A glutamate on a strand near the N terminus places a negative charge beside a greasy methionine on the surface of the target, a bacteriophage protein from Acinetobacter. The binder is a 118-residue nanobody, numbered sequentially rather than by an antibody scheme. All structures and binding outcomes here are computed, and none is measured.

Target sequence: MMTLEIGGQMYAIQKLNAFDQLHVSRKISPMTPHIIPVISEIMHGGLVKTLKKIDEELDIEKLDINNIDDLLNKVDLKSLNGLSGALSPLTKSFAELPQEDVDYVIHKCLSVCTRNGAKVCQNNTIMFDDLELGQMLALVVAVIRDSMGNFIQGLFTKARALQEQST

Starting nanobody: QVKLEESGGGLVQAGGSLRLSCAASGRNFRLYPVGWFRQTPGKERELVAAIASGGSSTHYADSVKGRFTISRDNAKSTVYLQMNSLKPEDTAVYYCAAQLSVFDEPYWGPGTQVTVSS

Backbone model:
Amino acid sequence: MMTLEIGGQMYAIQKLNAFDQLHVSRKISPMTPHIIPVISEIMHGGLVKTLKKIDEELDIEKLDINNIDDLLNKVDLKSLNGLSGALSPLTKSFAELPQEDVDYVIHKCLSVCTRNGAKVCQNNTIMFDDLELGQMLALVVAVIRDSMGNFIQGLFTKARALQEQST
Amino acid sequence: QVKLEESGGGLVQAGGSLRLSCAASGRNFRLYPVGWFRQTPGKERELVAAIASGGSSTHYADSVKGRFTISRDNAKSTVYLQMNSLKPEDTAVYYCAAQLSVFDEPYWGPGTQVTVSS
Repeated sequence: MMTLEIGGQMYAIQKLNAFDQLHVSRKISPMTPHIIPVISEIMHGGLVKTLKKIDEELDIEKLDINNIDDLLNKVDLKSLNGLSGALSPLTKSFAELPQEDVDYVIHKCLSVCTRNGAKVCQNNTIMFDDLELGQMLALVVAVIRDSMGNFIQGLFTKARALQEQST
Repeated sequence: QVKLEESGGGLVQAGGSLRLSCAASGRNFRLYPVGWFRQTPGKERELVAAIASGGSSTHYADSVKGRFTISRDNAKSTVYLQMNSLKPEDTAVYYCAAQLSVFDEPYWGPGTQVTVSS
């Protein structure tokens, strides 16, 4: 069991069971080529450079991309093109997936999340009215990372390698 | 970088109380969610309680709900675990940990022993 903070709320996350890991991984595999550029843009792009100019205390290696709401609150991203541009490929990737596959992934991932002792998703129903889309996506990403850590770590390794190749 | 140190452990009779403290030094402690974990010999560390960086949101393991309370004082850079109605099965080494991202290694304290006698 793992915990993380999103939007000021503590969530507890359990691993997907082996069967759900299989189905989630199959449904998200078409997105894999699109995730690496997003990670690379967060690490290389104008957003990171702007954050370093504004706050030299911010450690780029500790930037938590699975806490998207916290990142957005610390930086006025509506005024920055970098992260907005990095998120566009991910949005396009969601549009390319069948809706039933997107719904399956979201419902399964949120069904292993709890807040205040209650499941975030139960019987395919999101149980909290105050969850924004970015927060739901952050939870989904966190569940995937916790359940399929070697796969996710490989994506970060590839993104860091792309960063080192760009000069 | 955050450095953590637990205190307040010791020997207590069943039904008694202890208050653990996790004192932090280093930059930006107020940005870190903090968890208390415990470990018995031969078992993996288990989550006991966690608290959001702002202190307003908490999580508890089912085994401690209603008996343990986590709190924080960001001005003192300290997180507390109030442990009431202690049971022999609460005997463990208790650790505090701070972690922003699942991809970072957590900052761990050295741990404090809690022993609950029957």

That glutamate is target Glu5, which initially meets residues from the nanobody's first two binding loops, CDR1 and CDR2. The third loop, CDR3, touches target Met2 and Arg145. Each round makes swaps in the current lead, the best design so far.

## Round 1: Ala50, Ala52 and Ser53

The swaps are alanine 50 to serine, alanine 52 to phenylalanine and serine 53 to threonine. Ala50 rests on target Thr3, Ala52 lies against target Glu5 and Met10, and Ser53 hydrogen-bonds to that glutamate. The prediction: a far worse binder. No reliable pose emerges. The phenyl ring may crowd the target's strands, but its effect is not isolated.

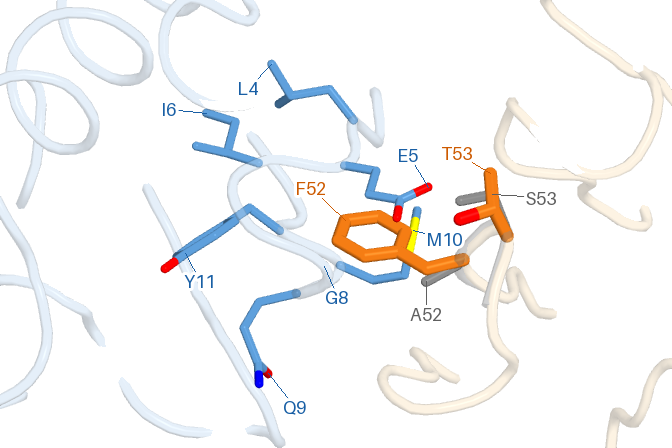
Alanine 52 to phenylalanine and serine 53 to threonine are overlaid on the earlier pose, with old side chains gray, new ones orange and target residues, including Glu5 and Met10, blue. These views use one predicted model apiece and draw its polar contacts as dashes; the text goes by what most predictions agree on, which may be fewer bonds.

## Round 2: Ser57

Serine 57 to glutamine replaces a residue that touches target Gln9 and Met10 and hydrogen-bonds to the latter's backbone. In the model, this seems to hurt binding badly. The complex becomes uncertain, perhaps because glutamine is too long to make the same bond.

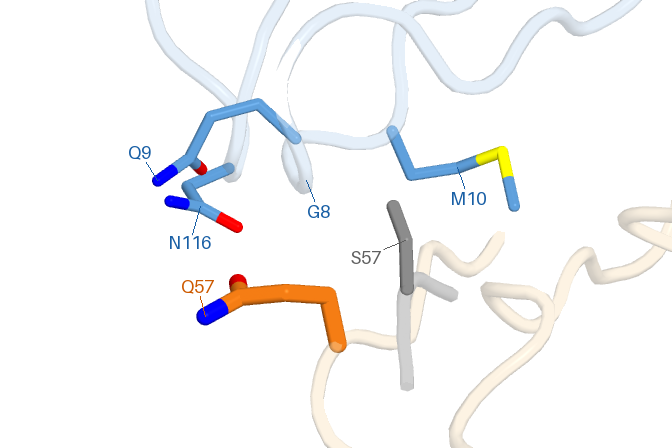
Serine 57 to glutamine is shown beside target Gln9 and Met10.

## Round 3: Ala52, Ser101 and Phe103

Alanine 52, serine 101 and phenylalanine 103 all change to glycine. Ala52 contacts target Glu5 and Met10, Ser101 has no steady partner, and Phe103 leans on target Arg145. Predicted affinity falls far below the current lead's. With no dependable pose, lost packing and a floppier CDR3 are both possible causes.

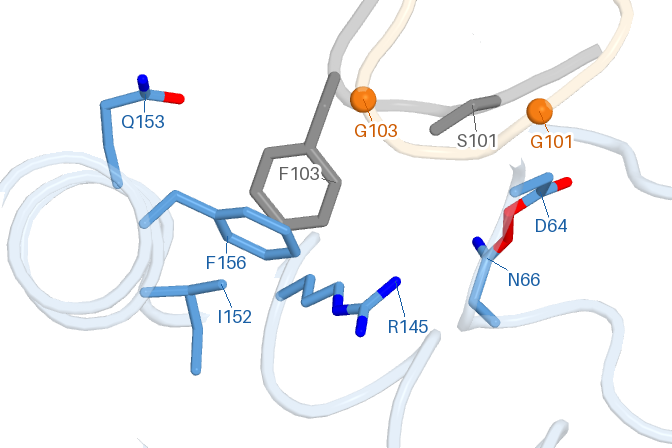
Serine 101 and phenylalanine 103 to glycine are overlaid on the earlier pose near target Arg145, Ile152 and Phe156.

## Round 4: Phe103

Phenylalanine 103 to glycine alone removes the ring lying against target Arg145. The computed result is a far worse binder. This swap is enough to leave the nanobody without a convincing placement, suggesting that the ring is an anchor.

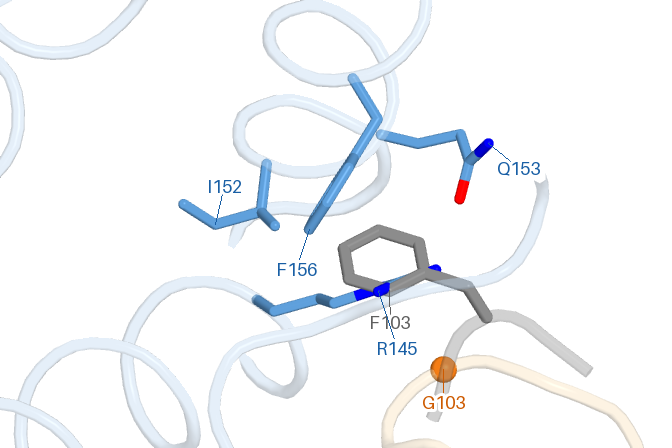
Phenylalanine 103 to glycine appears with target Arg145, Ile152, Gln153 and Phe156.

## Round 5: Thr58

Threonine 58 to valine exchanges a hydroxyl for a methyl where CDR2 grazes target Met10 and Asn116. The swap seems binding-neutral in the model and is not kept. Valine brushes the same residues, so the hydroxyl probably contributes little.

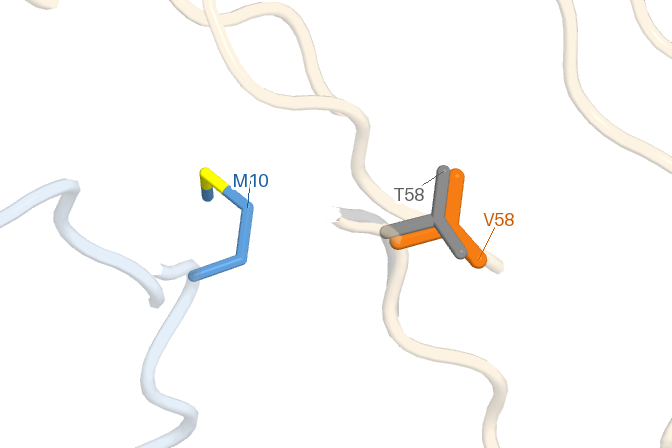
Threonine 58 to valine is drawn next to target Met10.

## Round 6: Pro33, Gly54 and Pro106

This round combines proline 33 to serine, glycine 54 to serine and proline 106 to asparagine. Pro33 sits against target Glu5 and Met10, Gly54 skims that glutamate, and Pro106 has no lasting contact. Predicted affinity increases, and all three swaps enter the current lead.

Ser33 keeps only target Met10, while Ser54 and Asn106 have no steady partners. Elsewhere, binder Asn28 gains hydrogen bonds to the backbone of target Leu58 and Ile60, binder Leu31 settles on that isoleucine, and binder Val102 leaves target Met2. Removing prolines may let the loops reseat, though no single swap can take the credit.

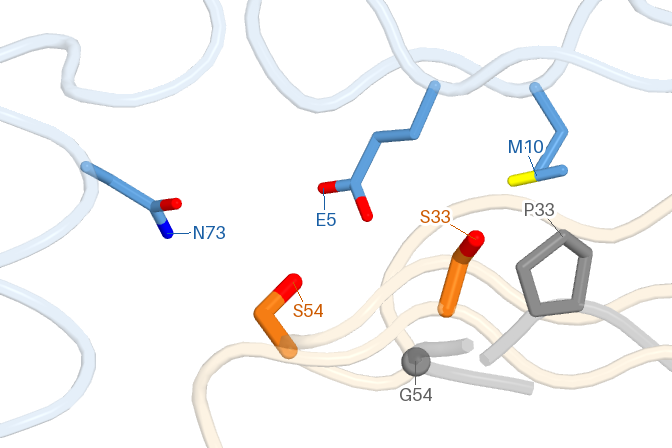
Proline 33 and glycine 54 to serine are shown with target Glu5, Met10 and Asn73.

## Round 7: Ser33, Ser54 and Thr58

The swaps are serine 33 to proline, serine 54 to leucine and threonine 58 to alanine. Ser33 contacts target Met10, Ser54 has no regular partner, and Thr58 brushes target Met10 and Asn116. The prediction: a much worse binder. Its position is unresolved. Restoring proline might undo the CDR1 fit, but either companion swap could also contribute.

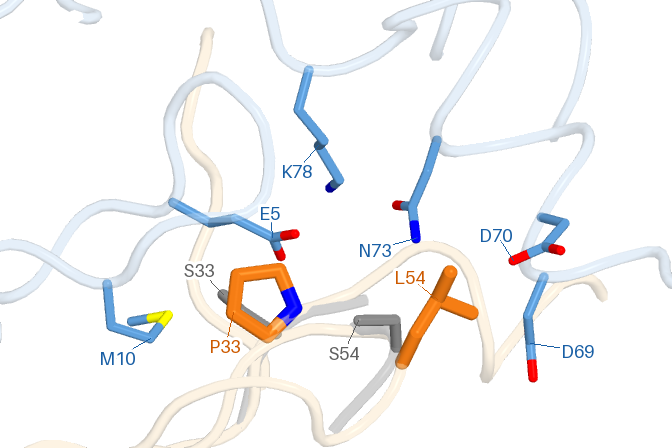
Serine 33 to proline and serine 54 to leucine are overlaid on the earlier pose near target Glu5, Met10 and Asn73.

## Round 8: Gln99

Glutamine 99 to arginine adds a positive charge where CDR3 lightly touches target Thr3, Leu4 and Glu5. This seems to hurt modelled binding. Arginine nevertheless hydrogen-bonds to the backbone of target Thr3 and presses against Leu4. These added contacts do not explain the loss; partly burying a charge may cost more than they return.

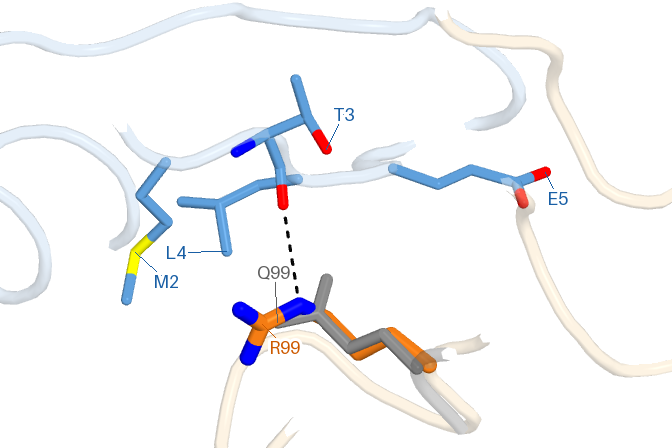
Glutamine 99 to arginine appears beside target Thr3, Leu4 and Glu5.

## Round 9: Val102

Valine 102 to alanine trims a residue that rests on target Leu4 and hydrogen-bonds through its own backbone to target Arg145. Computed affinity rises, and the swap joins the current lead. Alanine retains the leucine contact but not the hydrogen bond, while binder Ser57 gains a bond to target Gln9. The smaller side chain may let the nanobody sit more comfortably against the strands.

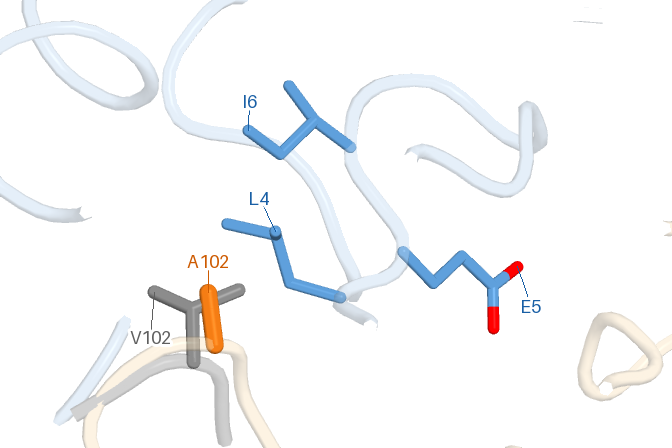
Valine 102 to alanine is shown with target Leu4, Glu5 and Ile6.

## Round 10: Ala52, Gln99 and Phe103

Alanine 52 to glycine accompanies glutamine 99 to arginine and phenylalanine 103 to glycine. Ala52 meets target Glu5 and Met10, and Gln99 skims the first strand. Phe103 now nestles among target Ile42, Met43, Ala138, Val141, Ala142 and Arg145, its backbone bonded to the arginine. The model gives a far worse binder. No trustworthy pose remains, plausibly because that largely hydrophobic pocket is emptied, although two of these swaps have already done harm separately.

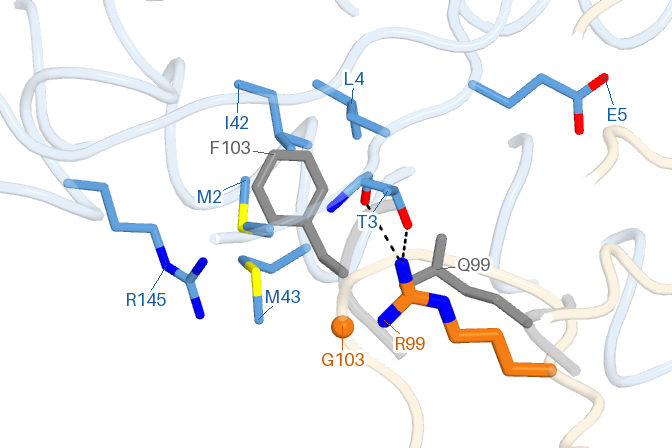
Phenylalanine 103 to glycine and glutamine 99 to arginine appear with target Leu4, Ile42, Met43 and Arg145.

## Round 11: Ser56, Gln99 and Ser101

The swaps are serine 56 to arginine, glutamine 99 to threonine and serine 101 to glycine. On the target, Ser56 grazes Gly8, Gln99 skims Thr3 through Glu5, and Ser101 brushes Val48 and Leu51. Together they seem to hurt predicted binding severely. None of the replacements holds a contact, and binder Arg27, Asn28 and Ser57 lose interactions with target Asp59, Asp55 and Gln9, respectively. Peripheral residues may therefore help shape the loops.

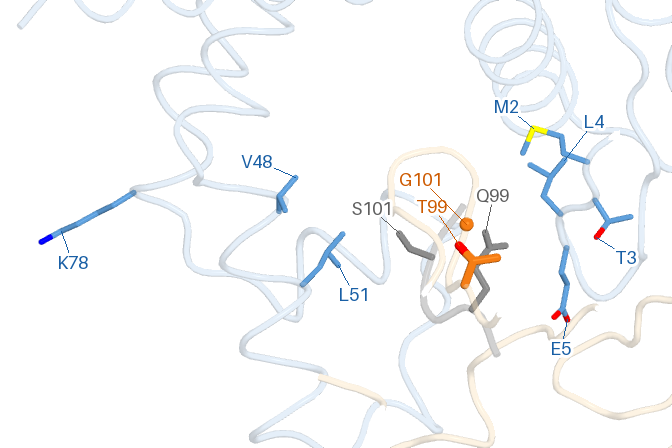
Glutamine 99 to threonine and serine 101 to glycine are drawn near target Leu4, Val48 and Leu51.

## Round 12: Arg27, Leu31 and Phe103

Arginine 27 to asparagine joins leucine 31 to alanine and phenylalanine 103 to tryptophan. Arg27 touches target Asp59 and bonds to the Glu56 backbone, Leu31 covers target Ile60 and Leu72, and Phe103 fills its pocket. Expected affinity drops sharply. Asn27 and Ala31 disengage, and binder Asn28 loses its bonds to target Asp55 and Leu58. Tryptophan reaches only target Ala138, Val141 and Arg145. A loosened CDR1 and an oversized ring may both contribute.

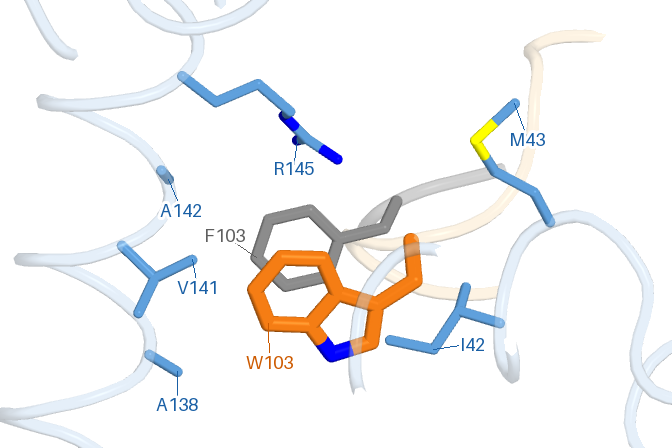
Phenylalanine 103 to tryptophan is shown among target Ile42, Met43, Val141 and Arg145.

## Round 13: Ser53

Serine 53 to aspartate alters a residue whose backbone and side chain both hydrogen-bond to target Glu5. The prediction: a far worse binder. No clear docking survives, probably because a hydrogen-bond donor becomes a negative charge facing another.

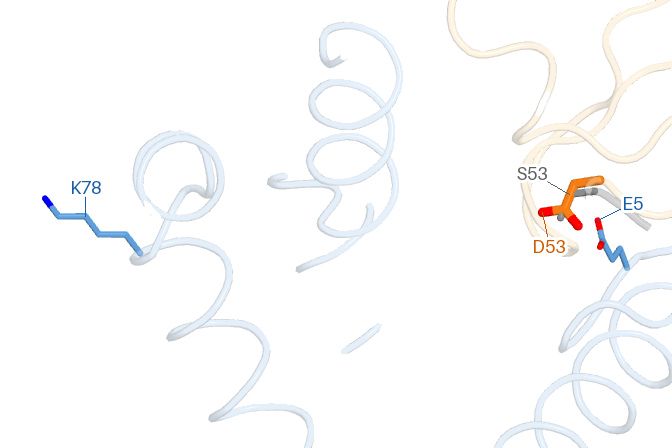
Serine 53 to aspartate appears with target Glu5 and Lys78.

## Round 14: Leu31, Ile51 and Ser53

The swaps are leucine 31 to tyrosine, isoleucine 51 to leucine and serine 53 to tyrosine. Leu31 lies on target Ile60 and Leu72, Ile51 grazes target Met10, and Ser53 bonds to target Glu5. Modelled binding seems to suffer greatly. The nanobody cannot be placed reliably, and either ring might be too bulky.

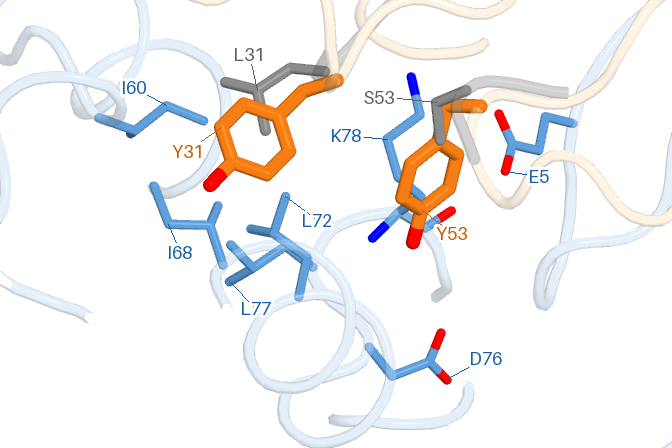
Leucine 31 and serine 53 to tyrosine are overlaid on the earlier pose near target Glu5, Ile60 and Leu72.

## Round 15: Leu100

Leucine 100 to threonine shortens a side chain lying along target Leu51, Lys52 and Asp55. Predicted affinity decreases steeply. Threonine makes no steady contact, binder Asn28 loses its bonds to target Asp55, and binder Arg30 leaves target Ile60. Leucine's grip on this helix probably supports CDR1 too.

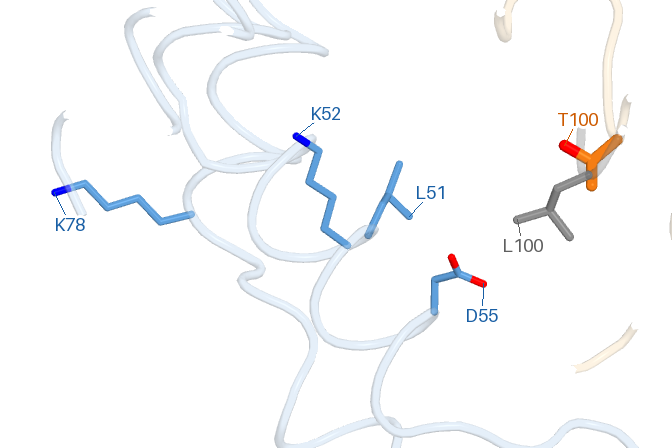
Leucine 100 to threonine is drawn beside target Leu51, Lys52 and Asp55.

## Round 16: Ala52

Alanine 52 to lysine puts a long, charged chain where a methyl meets target Glu5 and Met10. The computed result is a far worse binder. No credible pose forms, suggesting that lack of room outweighs any attraction to the glutamate.

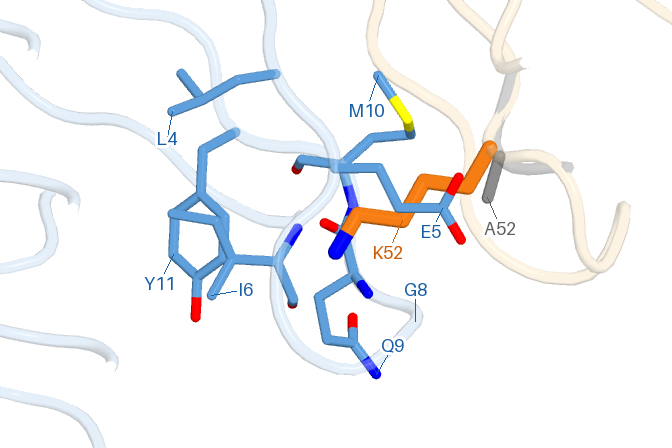
Alanine 52 to lysine is overlaid on the earlier pose near target Glu5 and Met10.

## What the target wants

The best design comes from round 9 and carries Ser33, Ser54, Ala102 and Asn106. It is predicted to bind far better than the start, with moderate confidence in its interface.

Final nanobody: QVKLEESGGGLVQAGGSLRLSCAASGRNFRLYSVGWFRQTPGKERELVAAIASSGSSTHYADSVKGRFTISRDNAKSTVYLQMNSLKPEDTAVYYCAAQLSAFDENYWGPGTQVTVSS

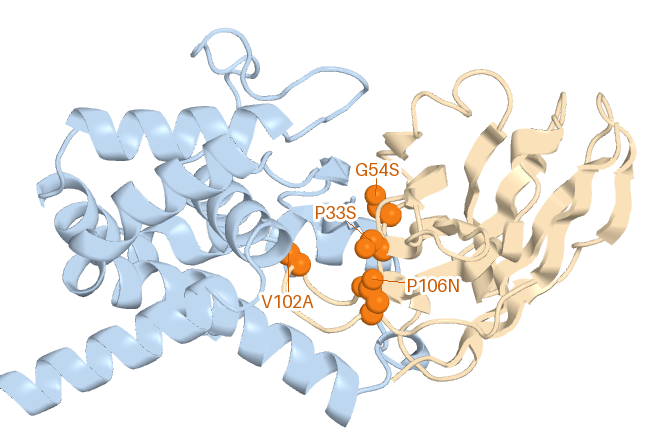
The final complex shows the target in pale blue, the binder in pale orange and the changed side chains as orange spheres.

Against the target's strands, the predictions favor small binder residues: Ala52 over Glu5 and Met10, Ser53 bonding to Glu5, Ser57 bonding to Gln9 and the Met10 backbone, and Ala102 on Leu4. Against its helices they favor larger hydrophobic ones, with Leu100 beside target Leu51 and Phe103 in the pocket by target Arg145. In CDR1, Asn28 supplies hydrogen bonds and Leu31 nonpolar packing around target Ile60, though neither is tested alone. Ser33, Ser54 and Asn106 are supported only as a group.

In the binder, the predictions argue against long side chains at 52 and 57, an acid at 53, arginine at 99, and trimming the hydrophobic anchors at 100 and 103.